User: How does a nanobody grip a surface crowded with lysines and arginines, yet interrupted by acidic side chains? That is the problem at this site on an Abi family protein from Pasteurella multocida.

The target: MKQLSNLEQFISKDRASTFLKFSKGCDIKALNLYFWNVEISCELLKVISGFEVYIRNAILNGIDNSLQDGLFNITFLGALKKKHLSSIFKKVKEIDKNIKFNPKNNIDKSNPIPNLNLAYKSKVVADMKFSFWEDVLNNKVLQSSLNLRIAFPHIPQGKTTSDIQKCIKKIRMIRNRICHNEHLLKKDIMGTLEEIFEVIGYISPDLVEFERNKEQVTNLLRLKPI

The starting nanobody: QVQLQESGGGLVQAGGSLRLSCAASGSNGIFSDMDWDRQAPGKQRELVATIDKEKLTEYADSVKGRFTISRDNAKNTVYLQMNSLKPEDTAVYYCNAEKKTSRGDLRGYWGQGTQVTVSS

Predicted starting complex, target first:
């Protein structure tokens, strides 16, 4: 197949017309652009995957250093958005069927947050969505207690949890766009990559060097067919 | 049937400001990307600014710091605040929007354009 129109019946008219538009009606360039978008989305997702793991573990290190019982600190749990509290207790109840707390109800003497067995923590952490790690940096209990240099040893003076949260949110939105097969043609991919490396660098400059030596996003950007 | 209506173009002196608006009608859903493109006489159409449904923005290098895109999701309207206008900003400005179809693809819609002329 040498033209995007050869794929139209398999990818839909709407998707084909999008790439044809960006290629100014050139069907051959549209085909090259279609596959280029797939390739660069995959390579960016590789970098984002590493970022998500590094950020989760950095935040966990900060939580564990800052709060008695870490993630299971009762005051911290009580300050979570209900969706996150519900996700935690959905997993907790799979592990321990004796837990009766209802995260959708008011937290009071008739529905108190229980003391949780710390052995449950690793399974709960493994089940949390990335939006939890984005939101937790603005949790008022953690903000009052967090030694940010434990989580991010190389963070520049003047950077805050809000700066990190803004980056994390942007990266999550781009990750979601990739996972929904939405094109990146109007996104600043290089700027996104540099923001990822900046925040990874707050954790470790060695991680940045490792990721820069592996990533193929920069090479693909140079080869964009339009 | 989706229709895009641009407004706010006109003639302005260099250093001046204009605010473009584009209202989308005929849709009961939220648009994904909403964009402003421009085409100067004898030049190719170029993306000026884009904003997605999460309000993440991108700008052409030539307008960064001078132009601001925003959107009102309740009104399905996108705006372009153009400050510190230069004669090279003279162009027809086009609104376009993408909406996710039931099959998960993005379908594009286009306005007719509004003329912006910046005199020296």
């Amino acid at each position: 197949m040498k033209q995007l129109s050869n794929l139209e019946q398999f990818i839909s008219k709407d998707r084909a017309s999008t790439f044809l538009k960006f290629s100014k009606g050139c069907d051959i360039k549209a085909l090259n652009l279609y596959f280029w978008n797939v390739e660069i989305s995959c390579e960016l997702l590789k970098v984002i995957s590493g970022f998500e793991v590094y950020i989760r573990n950095a935040i966990l290190n900060g939580i564990d250093n800052s709060l008695q019982d870490g993630l299971f600190n009762i005051t911290f749990l009580g300050a979570l958005k209900k969706k996150h509290l519900s996700s935690i207790f959905k997993k907790v109840k799979e592990i321990d069927k004796n837990i009766k707390f209802n995260p959708k109800n008011n937290i009071d003497k008739s529905n108190p947050i229980p003391n949780l067995n710390l052995a449950y923590k690793s399974k709960v952490v493994a089940d949390m969505k990335f939006s939890f790690w984005e939101d937790v940096l603005n949790n008022k209990v953690l903000q009052s207690s967090l030694n940010l240099r434990i989580a991010f040893p190389h963070i520049p003076q003047g950077k805050t949890t809000s700066d990190i949260q803004k980056c994390i949110k942007k990266i999550r939105m781009i990750r979601n766009r990739i996972c929904h097969n939405e094109h990146l043609l109007k996104k600043d991919i290089m700027g996104t990559l540099e923001e990822i490396f900046e925040v990874i660098g707050y954790i470790s400059p060695d991680l940045v060097e490792f990721e820069r030596n592996k990533e193929q996003v920069t090479n693909l950007l140079r080869l964009k067919p339009i | 049937q989706v229709q895009l209506q641009e407004s706010g173009g006109g003639l302005v002196q260099a250093g001046g400001s204009l605010r473009l608006s584009c209202a989308a009608s005929g849709s009961n859903g939220i648009f994904s990307d909403m964009d402003w493109d421009r085409q100067a006489p004898g030049k190719q159409r170029e993306l000026v600014a884009t904003i997605d449904k999460e309000k993440l923005t991108e700008y052409a290098d030539s307008v960064k710091g001078r132009f601001t895109i925003s959107r009102d999701n309740a009104k399905n309207t996108v705006y372009l605040q153009m400050n510190s206008l230069k004669p090279e900003d003279t162009a027809v400005y086009y609104c376009n929007a993408e909406k996710k179809t039931s099959r998960g693809d993005l379908r594009g819609y286009w306005g007719q354009g509004t003329q912006v002329t910046v005199s020296s």

Advisor: Charged groups give up favorable contact with water when buried, so they generally need suitable partners. Initially, binder Asp33 and Asp35 in CDR1 pair with target Lys186, while CDR3 meets target Asp14, Arg15 and Glu182. Numbering runs sequentially along each chain, without an antibody scheme. All structures and outcomes here are computed, and none is measured.

User: What happens with Asp33Trp, Asp52Trp, Glu58Leu and Thr101Arg in the binder?

Advisor: This candidate scores far below the starting design, which remains the incumbent. Asp33 normally forms salt bridges with target Arg177 and Lys186. In CDR2, Asp52 pairs with target Lys187 and Glu58 hydrogen-bonds to the backbone of target Asp188, while Thr101 in CDR3 only grazes target Asp14. Trading carboxylates for bulk plausibly hurts, but the candidate cannot be placed reliably, so its contacts are unknown.

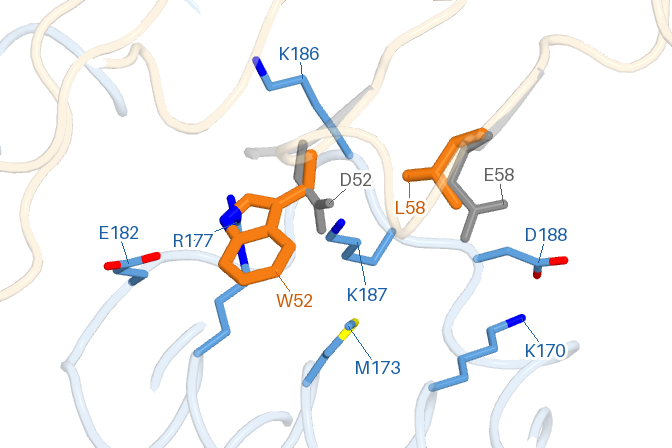
Glu58Leu and Asp52Trp overlaid on the earlier pose near target Lys187 and Asp188, with old side chains gray, new ones orange and target residues blue. Throughout, dashed lines are the polar contacts of just the one model drawn; only those that persist from model to model count as bonds in the text.

User: And Ser32Lys with Lys55Gly?

Advisor: The modelled interface improves, making this the incumbent. In CDR1, Ser32 hardly reaches target Arg177 and Glu182, whereas the longer, positive lysine forms a salt bridge with Glu182. Position 55 in CDR2 has no lasting contact either way. The new pairing is a likely contributor, though other salt bridges rearrange and neither substitution is tested alone.

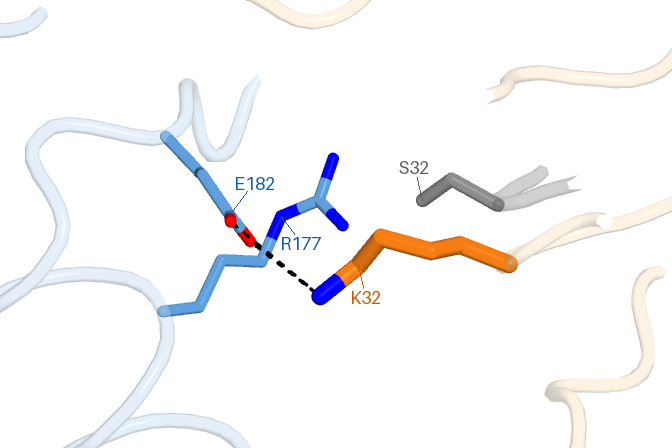
Ser32Lys beside target Arg177 and Glu182.

User: What does Gly108Leu do in CDR3?

Advisor: It ranks higher and is carried forward. Glycine has no persistent contact, while leucine rests against target Ser17 and Lys21 and hydrogen-bonds to Ser17 through its backbone. The binder shifts, and among several changed pairings its Asp35 gains target Lys21. Leucine probably helps by covering this helix, including the hydrocarbon stem of the lysine, and may also stiffen the loop.

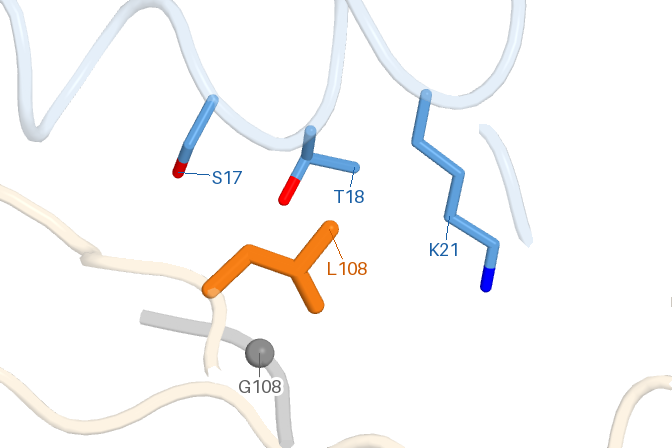
Gly108Leu with target Ser17, Thr18 and Lys21.

User: How about Lys32Thr, Gly104Leu, Arg107Ile and Leu108Val?

Advisor: The predicted effect is strongly negative. The substitutions remove the charges that pair Lys32 with target Glu182 and Arg107 with target Asp14. They also shorten residue 108 and add bulk where Gly104 skims target Arg15. No dependable pose emerges, and the blame cannot be divided.

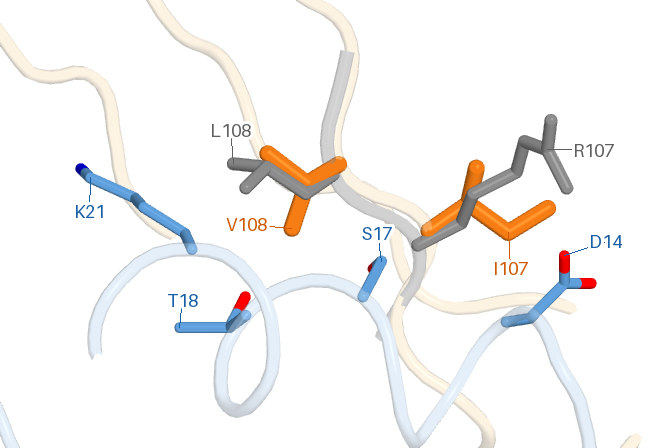
Leu108Val and Arg107Ile overlaid on the earlier pose near target Asp14, Ser17 and Lys21.

User: What about Glu54Leu alone?

Advisor: It ranks lower than the incumbent. Either side chain at this CDR2 position lies against target Met173, while binder framework residue Leu47 loses its contact with target Lys186. Leucine would seem a natural neighbor for methionine, and the local contacts do not explain the decline.

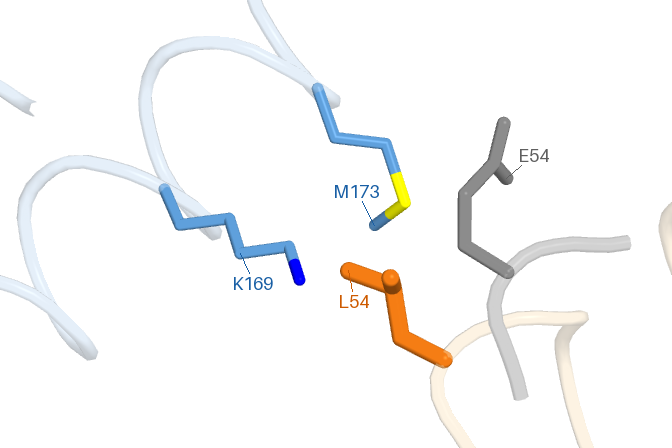
Glu54Leu beside target Lys169 and Met173.

User: Suppose the candidate carries Asp35Val, Glu58Ala, Arg107Gly and Leu108Ile?

Advisor: It scores far below the incumbent. Valine cannot replace the salt bridges from Asp35 to target Lys21 and Lys186, nor glycine the one from Arg107 to target Asp14. Alanine removes a possible repulsion between Glu58 and target Asp188, and isoleucine changes the branching beside target Ser17. Lost charge pairing is a reasonable suspect, but the new arrangement is too uncertain to inspect.

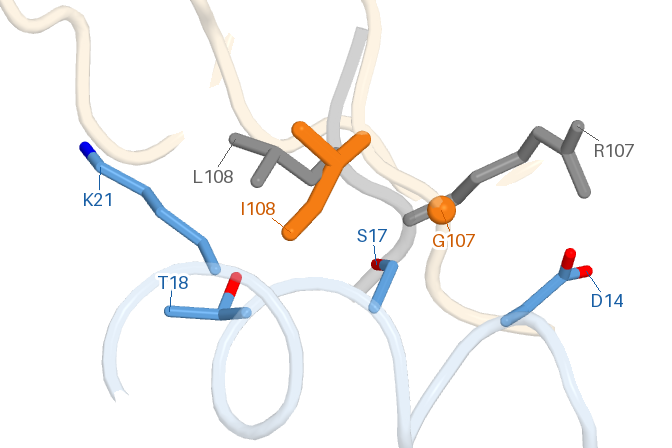
Leu108Ile and Arg107Gly overlaid on the earlier pose near target Asp14, Ser17 and Lys21.

User: How does Asp105Ile fare?

Advisor: It ranks about level, so the incumbent stays. Asp105 in CDR3 hydrogen-bonds to target Ser12 and pairs with Arg15, but also sits near the target's negative Asp14. Isoleucine gives up those polar interactions while still lying against Asp14 and Arg15. Relief from repulsion may offset the lost attraction.

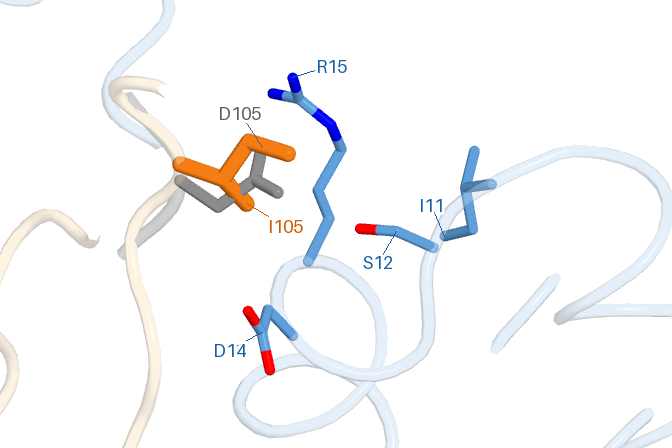
Asp105Ile among target Ser12, Asp14 and Arg15.

User: What follows from Glu58Asp, Lys99Leu, Lys100His and Thr101Asn?

Advisor: This candidate scores above the incumbent and replaces it. In CDR3, His100 exchanges a salt bridge with target Glu182 for packing against it and a hydrogen bond to the backbone of target His180. Asn101 hydrogen-bonds to target Asp14, which threonine simply leans on. The shorter Asp58 withdraws from the like-charged target Asp188, and residue 99 has no regular partner before or after. Better polar fit and less repulsion could both contribute, but no substitution is isolated.

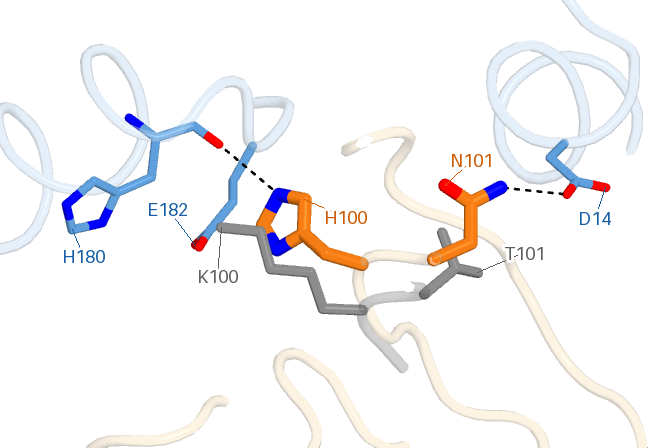
Lys100His and Thr101Asn with target Asp14, His180 and Glu182.

User: And Leu106Phe together with Leu108Thr?

Advisor: The modelled interface deteriorates sharply. In the incumbent, Leu106 touches target Glu182, and Leu108 covers target Ser17, Thr18 and Lys21. A rigid ring may fit poorly at the former position, and a small polar threonine may cover too little at the latter. Without a trustworthy pose, both remain conjectures.

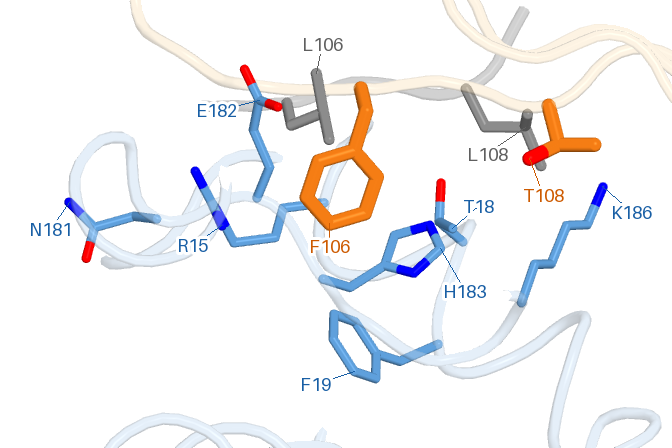
Leu106Phe and Leu108Thr near target Thr18, Glu182 and His183.

User: What about Lys32Ser, Asn101Ser, Asp105Glu and Leu108Gly?

Advisor: That is a much poorer predicted binder. Ser32 offers target Glu182 a hydrogen bond in place of a salt bridge, and Ser101 loses hold of target Asp14. Glu105 only brushes target Ser12 and Arg15, while Gly108 gives up the leucine's packing. Binder Lys53 picks up Glu182, apparently too little to compensate for a loosened CDR3.

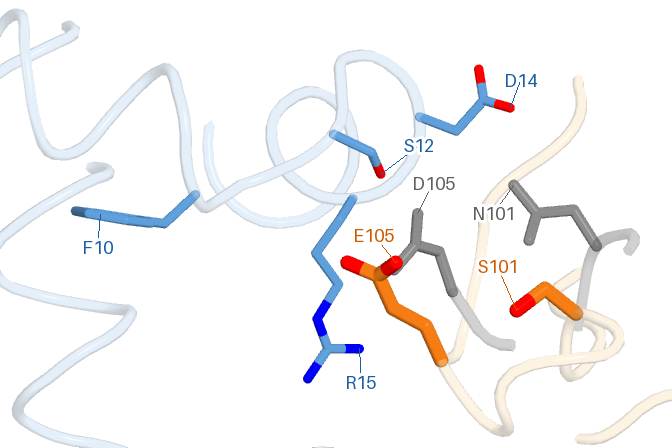
Asp105Glu and Asn101Ser near target Ser12, Asp14 and Arg15.

User: How do Asp33Thr and Asp35Lys fare in CDR1?

Advisor: Together they rank far lower. Between them, the aspartates pair with target Lys21, Arg177 and Lys186. Neutralizing one and reversing the other probably replaces attraction with repulsion, although the prediction settles on no clear placement.

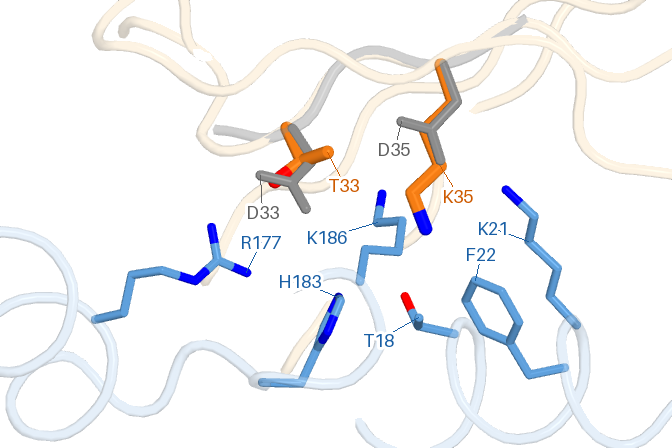
Asp35Lys and Asp33Thr overlaid on the earlier pose near target Lys21, Arg177 and Lys186.

User: And Glu54Tyr with Asp105Gln?

Advisor: The predicted effect is negative. Tyr54 extends its contact from target Met173 to Asn176 and Arg177, but Gln105 loses target Ser12 and Arg15 and scarcely reaches Asp14. Binder His100 also loses its hydrogen bond to target His180. Broader contact in CDR2 may come at the expense of CDR3, though either substitution could be responsible.

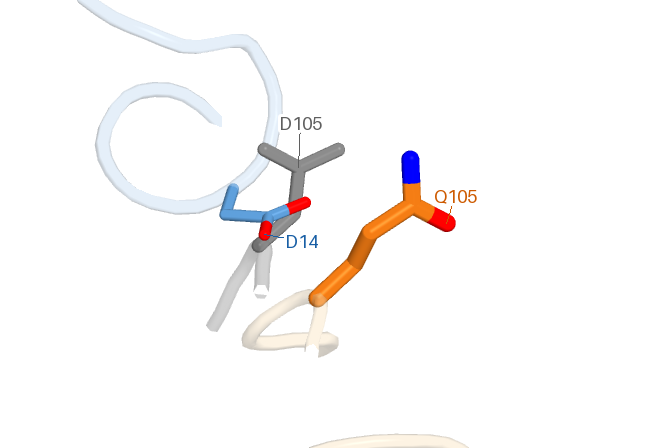
Asp105Gln beside target Asp14, with the old binder overlaid on the new pose.

User: What does Asp33Trp do by itself?

Advisor: It scores far below the incumbent. A large neutral ring cannot reproduce the salt bridges to target Arg177 and Lys186, and no reliable complex is predicted. This isolates position 33 as sensitive, without separating lost charge from added bulk.

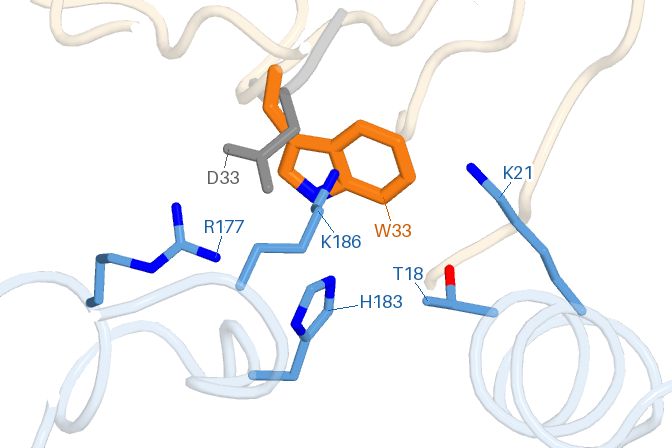
Asp33Trp overlaid on the earlier pose near target Arg177 and Lys186.

User: What comes of Ile30Ser, Lys53Asp, Leu56Ile and His100Lys?

Advisor: The candidate ranks lower. Lys100 regains its salt bridge with target Glu182 but lacks histidine's hydrogen bond to target His180. Positions 30 and 53 have no sustained contact in either form, and Ile56 loses a faint touch on target Lys187. This is consistent with a preference for histidine at 100, though the other substitutions could affect loop shape.

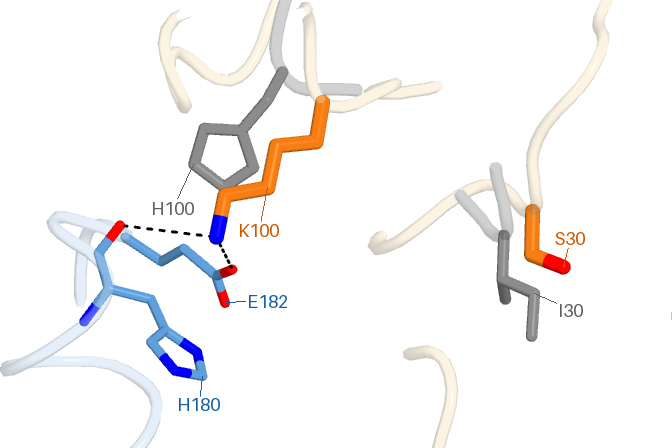
His100Lys and Ile30Ser, shown with target His180 and Glu182.

User: How about Asp33Thr, Asn96Ala, Asp105Glu and Leu106Met?

Advisor: The predicted effect is again strongly negative. Threonine removes the charge facing target Arg177 and Lys186, and alanine removes the CDR3 amide that hydrogen-bonds to target Lys21. The other substitutions reshape side chains meeting target Arg15 and Glu182. Lost polar partners may explain it, but the candidate's position is unresolved.

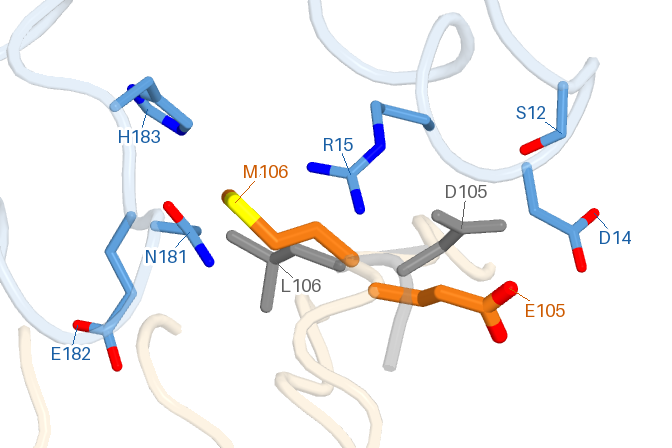
Leu106Met and Asp105Glu overlaid on the earlier pose near target Ser12, Arg15 and Glu182.

User: And Asp35Trp alone?

Advisor: The modelled interface deteriorates greatly. Tryptophan still lies against target Lys186 but cannot form aspartate's salt bridges to it or to target Lys21. The binder shifts, its Asp33 switching from Lys186 to target Lys187, and its Lys32 approaching the like-charged target Arg177. Packing alone seems a poor replacement for a compact carboxylate here.

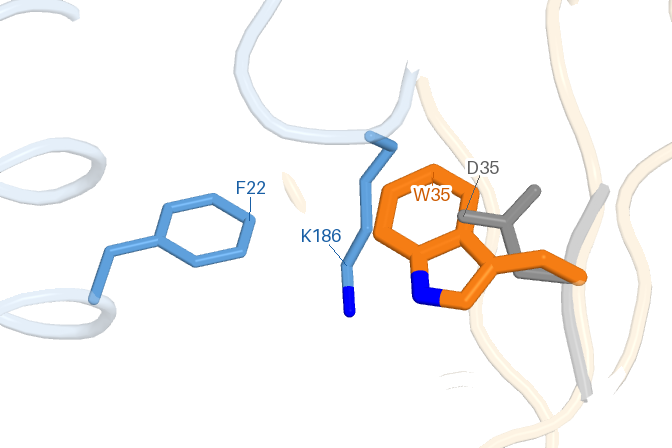
Asp35Trp near target Phe22 and Lys186, with the old binder overlaid on the new pose.

User: Which design ranks highest overall?

Advisor: It is the incumbent carrying Ser32Lys, Lys55Gly, Glu58Asp, Lys99Leu, Lys100His, Thr101Asn and Gly108Leu. It scores far above the start, with moderate confidence in its predicted interface.

Its sequence: QVQLQESGGGLVQAGGSLRLSCAASGSNGIFKDMDWDRQAPGKQRELVATIDKEGLTDYADSVKGRFTISRDNAKNTVYLQMNSLKPEDTAVYYCNAELHNSRGDLRLYWGQGTQVTVSS

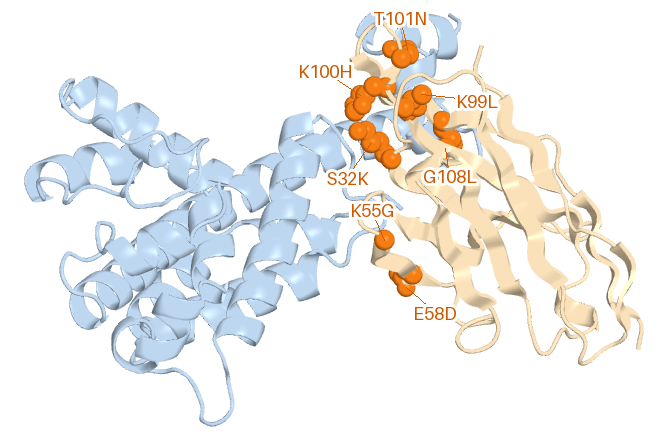
The whole final complex, with the target pale blue, the binder pale orange and side chains differing from the start as orange spheres.

User: So what does this target want from a binder?

Advisor: The predictions favor small acidic side chains at binder positions 33 and 35, facing target Lys21, Arg177 and Lys186, and leucine at 108 against target Ser17, Thr18 and Lys21. Single substitutions support these choices, as well as glutamate over leucine at 54.

Evidence from combinations is less specific. It favors Lys32 and Arg107 opposite target Glu182 and Asp14, Asp52 opposite target Lys187, and hydrogen bonds from His100 and Asn101 to target His180 and Asp14. Binder position 105 accepts either aspartate or isoleucine, so not every salt bridge appears essential.

The predictions argue against tryptophan at 33 or 35 and, more tentatively, against reversing the charge at 35, shrinking Leu108 or stripping several charge partners at once.